A phenylalanine sits on a helix near the C-terminus of the target, a DUF3783 domain-containing protein from Eubacteriales. Its aromatic ring marks one end of the site covered by the starting nanobody. Nothing here has been tested at the bench: the structures and all changes in binding are computed.

Target: MKARIKKTKEMVLCYHKGNEQLLCLLEKLHVPCQIISDSDLEKTISICLQEREGEQTKSQVEIPEPFLLFSGISQKRFDEILNLLRPDFPKLMKAVVTQHNQNWTVVQLYRELCREQKNFGVHQR

Starting nanobody: QVQLQESGGGLVQAGGSLRVSCAASGRTVSDLIVAWFRQAPGKEREFLAAMRWDGGTKYGDSVRGRFTISRDYAKNSVDLQLDGLRPEDTAVYYCAADDDVTVVSSSRFYRYWGQGTQVTVSS

The two are predicted to dock like this:
Amino acid sequence: MKARIKKTKEMVLCYHKGNEQLLCLLEKLHVPCQIISDSDLEKTISICLQEREGEQTKSQVEIPEPFLLFSGISQKRFDEILNLLRPDFPKLMKAVVTQHNQNWTVVQLYRELCREQKNFGVHQR
Amino acid sequence: QVQLQESGGGLVQAGGSLRVSCAASGRTVSDLIVAWFRQAPGKEREFLAAMRWDGGTKYGDSVRGRFTISRDYAKNSVDLQLDGLRPEDTAVYYCAADDDVTVVSSSRFYRYWGQGTQVTVSS
Repeated sequence: MKARIKKTKEMVLCYHKGNEQLLCLLEKLHVPCQIISDSDLEKTISICLQEREGEQTKSQVEIPEPFLLFSGISQKRFDEILNLLRPDFPKLMKAVVTQHNQNWTVVQLYRELCREQKNFGVHQR
Repeated sequence: QVQLQESGGGLVQAGGSLRVSCAASGRTVSDLIVAWFRQAPGKEREFLAAMRWDGGTKYGDSVRGRFTISRDYAKNSVDLQLDGLRPEDTAVYYCAADDDVTVVSSSRFYRYWGQGTQVTVSS
């Protein structure tokens, strides 16, 4: 039996929320980019990464801002992408797909990131 | 450009304490998120603590209650007080910083890194 060489597929999942400047910037990237919409927010991240096409279904959930998910991106490429985003999108919500979160829904991951930021302790007056 | 330099590492007996310091140059620590990580040989880099520019703090679960992060504006540093040290705390301790909105516990989001300081805990 021949050993299988496993190659991680690079992908950026983009929830652009109608931001045309973000869409234009993403077209300049040399990384595969897939648009996710409101109908994808209750899908798992792993399903979003595998799906070629899907049925349009109206979602009951919202994310109020643009959001990027990075899958299979090397650190060098990740740093290059972040440097391109930083001038125009310095506060863009971003996350990395991991073995632990790939089976979460997109909205679950977003909500957990928001929860972590709310729980950040503050000691200044 | 930001430059970070760790100091304060060394050899300590179990149950002892150390204070590691991360001095920043090029920018004030009040304009940065500054975090501490550690890495033992053969292990992945582990998040320890972070301080946001507004003074908010976050701790890794394995060190909560034992380690304390603080800022020293006079030295332009972010320090980590290491109490109740155990042999399994032996590692190189790294300082990292960024001014972007990132996942503070993920090393991938930090652009600026120090060279590390060795902490060794003997039994």

Numbering runs sequentially along each chain, without an antibody scheme. All mutations are in the nanobody, and each mutant is compared with the parent sequence, the best design so far.

## Mutant 1: K58R

Lys58 in CDR2 lies against target Glu116 and Phe120. The mutation is predicted to be neutral. Arginine keeps both contacts and forms a salt bridge with Glu116, to no evident benefit, so lysine stays.

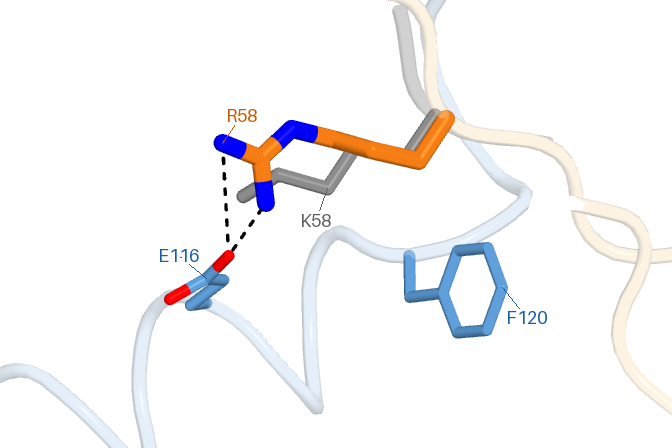
K58R beside target Glu116 and Phe120, with the old side chain gray, the new one orange and target residues blue. Each close-up shows one of several predicted models, with close polar atoms joined by dashes; the description keeps to bonds found in a majority of the models.

## Mutant 2: V103L

Val103 in CDR3 only grazes target Lys94, Leu113 and Glu116. With leucine, predicted affinity is lower. The complex cannot be modelled reliably, and such light contacts do not explain why.

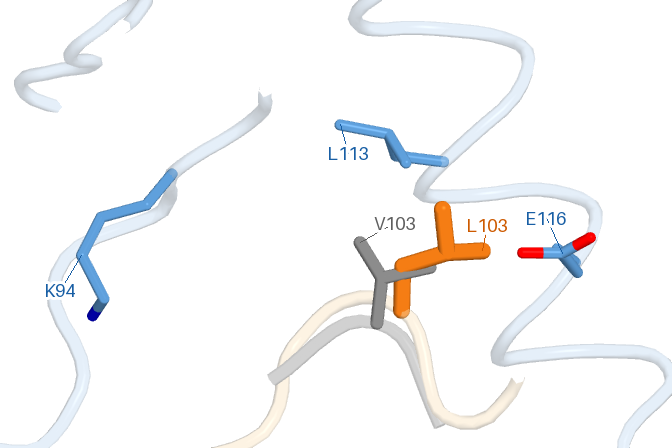
V103L with target Lys94, Leu113 and Glu116.

## Mutant 3: D100R

Asp100 in CDR3 brushes target Arg86, Pro90 and Lys94. Arginine is predicted to impair binding. No dependable binding mode emerges, possibly because a positive charge now faces two basic target residues.

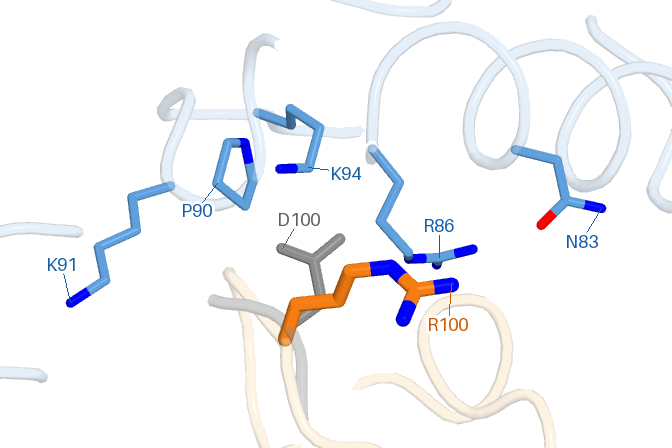
D100R, overlaid on the parent's pose, near target Arg86, Pro90 and Lys94.

## Mutant 4: R108Y

Arg108 in CDR3 hydrogen-bonds to target Gln75 and the backbone of Ile73, and rests against Gln75, Phe78 and Val96. The tyrosine mutant scores below the parent sequence. Its placement is uncertain; a rigid ring may fit poorly where a flexible chain lay.

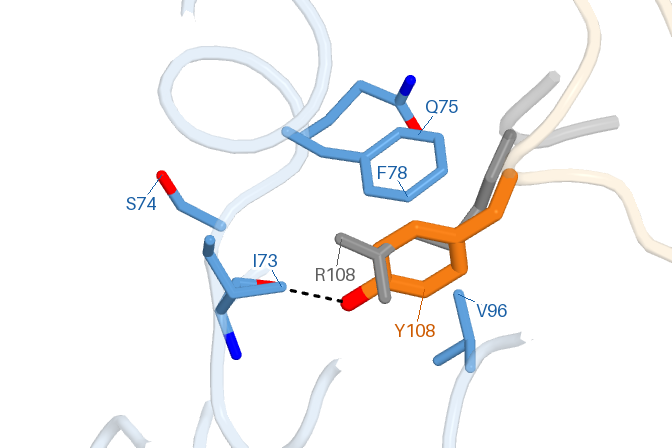
R108Y with target Ile73, Gln75, Phe78 and Val96.

## Mutant 5: R108T

Threonine now replaces the same arginine beside target Gln75, Phe78 and Val96. The change is predicted to be deleterious. The model settles on no clear complex, and this short side chain probably cannot span the patch.

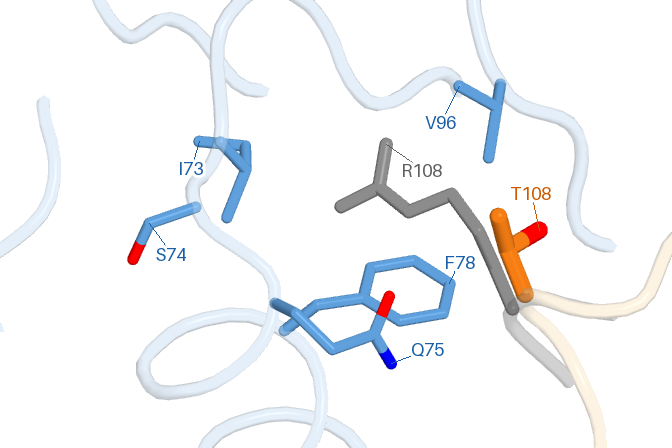
R108T, superimposed on the parent's pose, with target Gln75, Phe78 and Val96.

## Mutant 6: R108I

Isoleucine offers a purely hydrophobic substitute for Arg108 against target Phe78 and Val96. Predicted affinity is lower. The docking is again unreliable, suggesting that hydrophobicity is not enough in a short, β-branched side chain.

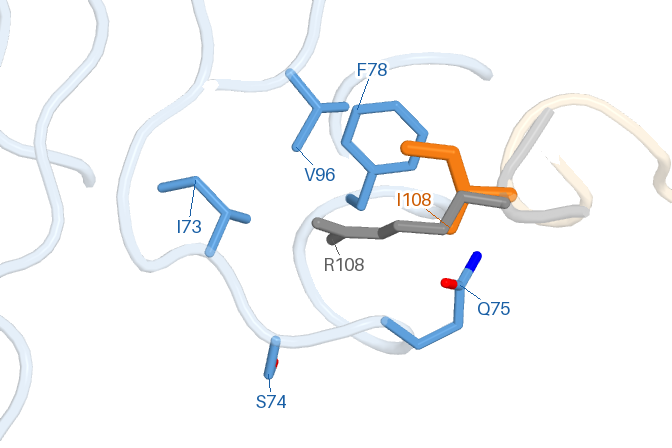
R108I, overlaid on the parent's pose, with target Gln75, Phe78 and Val96.

## Mutant 7: R52G

Arg52 in CDR2 leans on target Phe120, and glycine removes its side chain altogether. Predicted affinity is much higher. Gly52 hardly reaches Phe120, but nanobody Ile33 now meets target Phe120 and Val122, and nanobody Trp53 also contacts Val122. The bulky arginine was probably keeping these hydrophobic surfaces apart. R52G joins the parent sequence.

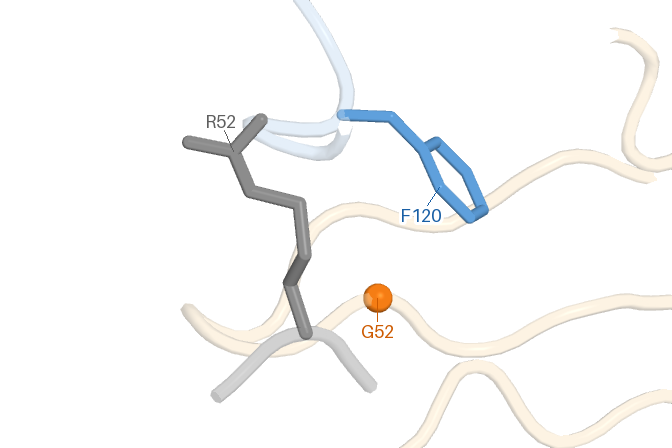
R52G next to target Phe120.

## Mutant 8: D100F

In the updated parent sequence, Asp100 lies against target Arg86 and forms salt bridges with it and Lys94. Phenylalanine is predicted to be advantageous. The new residue nestles among target Leu82, Leu85, Arg86, Phe89, Pro90, Leu92 and Lys94, and makes a backbone hydrogen bond to Lys94.

Nanobody Asp98 and Asp99 take over the pairing with Arg86, while nanobody Phe109 gains contact with Leu82. The ring appears to fill a hydrophobic pocket while its neighbors satisfy the charged rim. D100F is carried forward.

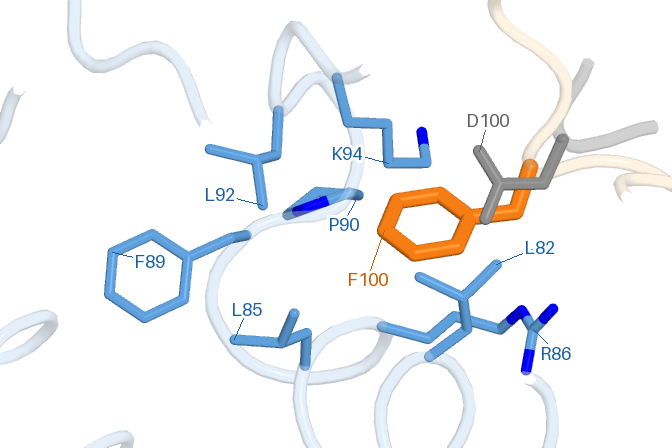
D100F among target Leu82, Leu85, Arg86, Phe89, Pro90, Leu92 and Lys94.

## Mutant 9: F109V

Phe109 in CDR3 covers target Phe78, Leu82, Lys94, Ala95 and Val96. Valine is predicted to be severely damaging. No trustworthy complex results, probably because valine is too small to bridge this surface between helix and strand.

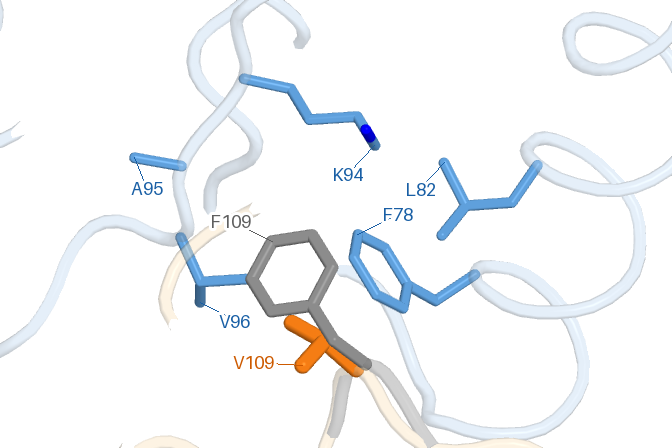
F109V, laid over the parent's pose, with target Phe78, Leu82, Lys94, Ala95 and Val96.

## Mutant 10: R108M

Arg108 retains its earlier contacts and now also hydrogen-bonds to the backbone of target Ser74. Methionine is predicted to be tolerated, scoring about level with the parent sequence. It preserves the backbone hydrogen bond to Gln75 and the packing against Gln75, Phe78 and Val96, but loses the other hydrogen bonds. Nanobody Phe100 also slips away from target Leu85, and Phe109 from Val96.

A long, unbranched chain may matter more here than charge, although tyrosine, threonine and isoleucine were tried in an earlier parent. Arginine stays.

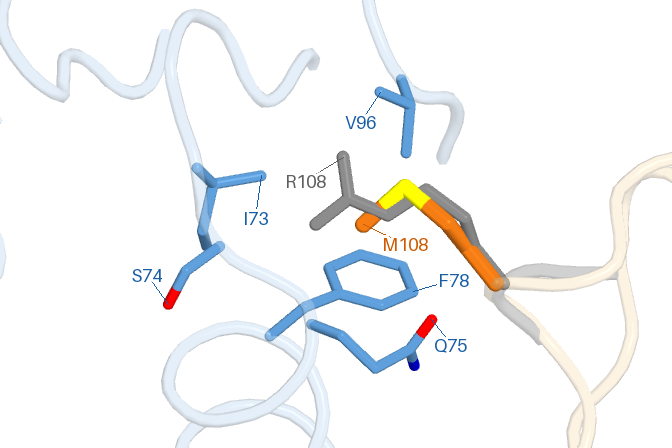
R108M with target Ile73, Ser74, Gln75, Phe78 and Val96.

## Mutant 11: F100I

Phe100 occupies the target pocket that includes Leu82, Leu85, Phe89 and Leu92. The isoleucine mutant scores far below the parent sequence. It still touches Leu82, Arg86, Pro90 and Lys94 and keeps the backbone hydrogen bond, but no longer reaches Leu85, Phe89 or Leu92. Filling the pocket seems to take the reach of the ring.

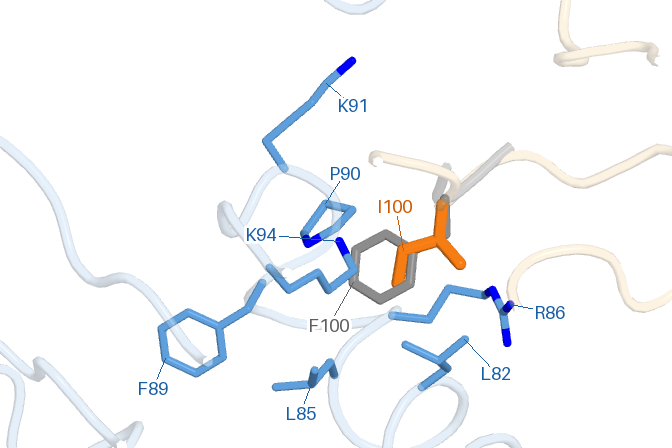
F100I with target Leu82, Leu85, Arg86, Phe89, Pro90 and Lys94.

## Mutant 12: R111Q

Arg111 in CDR3 rests against target Arg86, putting two positive charges close together. Glutamine is predicted to impair binding sharply. It still touches Arg86, but nanobody Asp99 loses its salt bridge to that residue. Nanobody Phe100 trades target Leu82 and Leu85 for Lys91 and Gln117, and nanobody Thr102 picks up target Leu113. Despite the apparent repulsion, Arg111 may help hold CDR3 in the shape that seats Phe100.

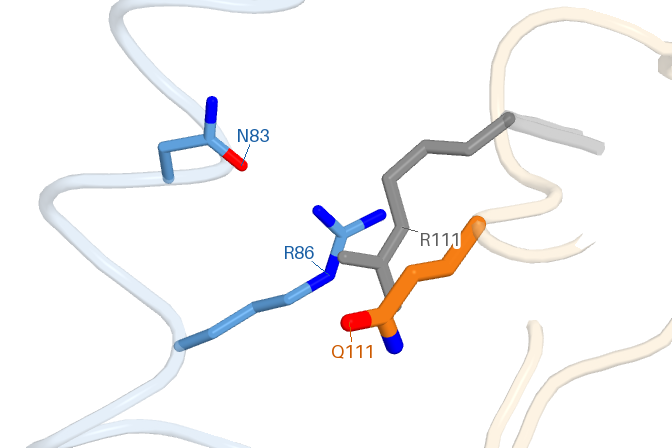
R111Q near target Asn83 and Arg86.

## Mutant 13: D31V

Asp31 in CDR1 forms a salt bridge with Arg125, the target's last residue. Predicted affinity is far lower with valine. The mutant has no well-defined bound position. Losing the charge pair may contribute, as could a change in the shape of CDR1.

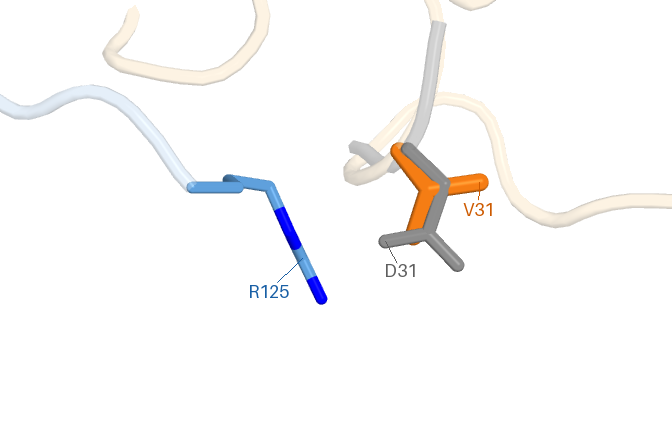
D31V, superimposed on the parent's pose, with target Arg125.

## Mutant 14: I33T

Ile33 in CDR1 sits against target Phe120. Threonine is predicted to be strongly deleterious. The modelled arrangement is uncertain, but a smaller, polar side chain is plausibly a poor partner for the aromatic ring.

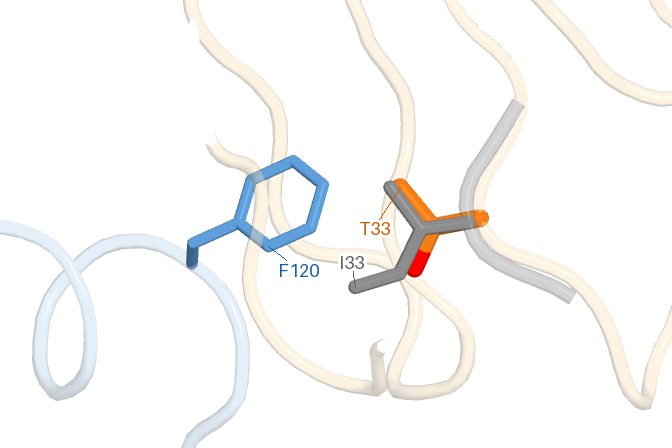
I33T, overlaid on the parent's pose, with target Phe120.

## Mutant 15: W53E

Trp53 in CDR2 now only skims target His123, Gln124 and Arg125. Glutamate is predicted to improve binding. It makes just a glancing contact with Arg125, so the contacts do not explain the gain. A negative charge may suit this basic tail, though no salt bridge is modelled. W53E is kept.

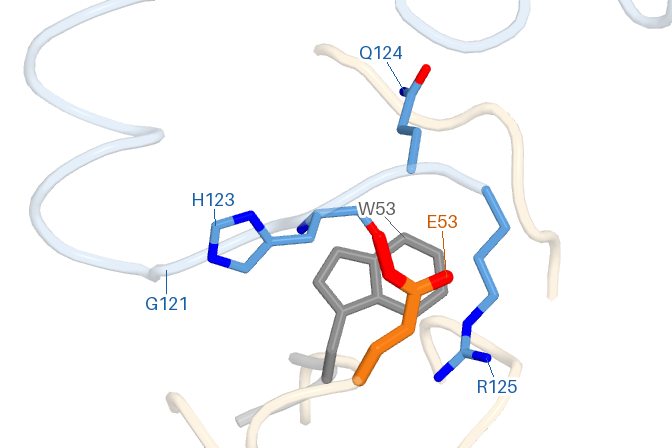
W53E near target Gly121, His123, Gln124 and Arg125.

## The final design

The best design combines R52G, D100F and W53E. It scores far above the starting nanobody, and its interface is predicted with confidence.

Final nanobody: QVQLQESGGGLVQAGGSLRVSCAASGRTVSDLIVAWFRQAPGKEREFLAAMGEDGGTKYGDSVRGRFTISRDYAKNSVDLQLDGLRPEDTAVYYCAADDFVTVVSSSRFYRYWGQGTQVTVSS

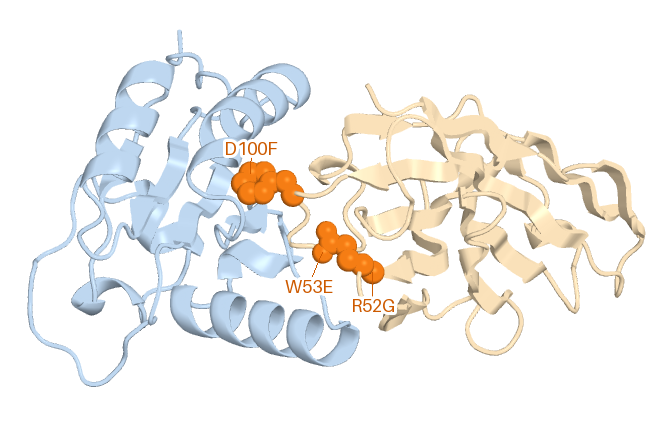
The final complex, with the target pale blue, the nanobody pale orange and side chains that differ from the start as orange spheres.

## What the target wants

The predictions favor aromatic rings at two CDR3 positions: Phe100 in the target pocket lined by Leu82, Leu85, Phe89 and Leu92, and Phe109 across target Phe78, Leu82 and Val96. Nanobody position 108 suits a long, flexible side chain, arginine or methionine, along target Gln75 and Phe78. Target Phe120 is best met by hydrophobic Ile33, with glycine at nanobody position 52 apparently leaving room.

Around these contacts, the models favor nanobody Asp98 and Asp99 paired with target Arg86, and Asp31 and Glu53 toward the target's C-terminal tail. Either lysine or arginine at position 58 serves beside target Glu116.

Changes predicted to weaken binding include smaller aliphatic replacements for either CDR3 phenylalanine, arginine at 100, leucine at 103, threonine at 33, and tyrosine or β-branched residues at 108. Nanobody Arg111 is best retained, even beside a like charge.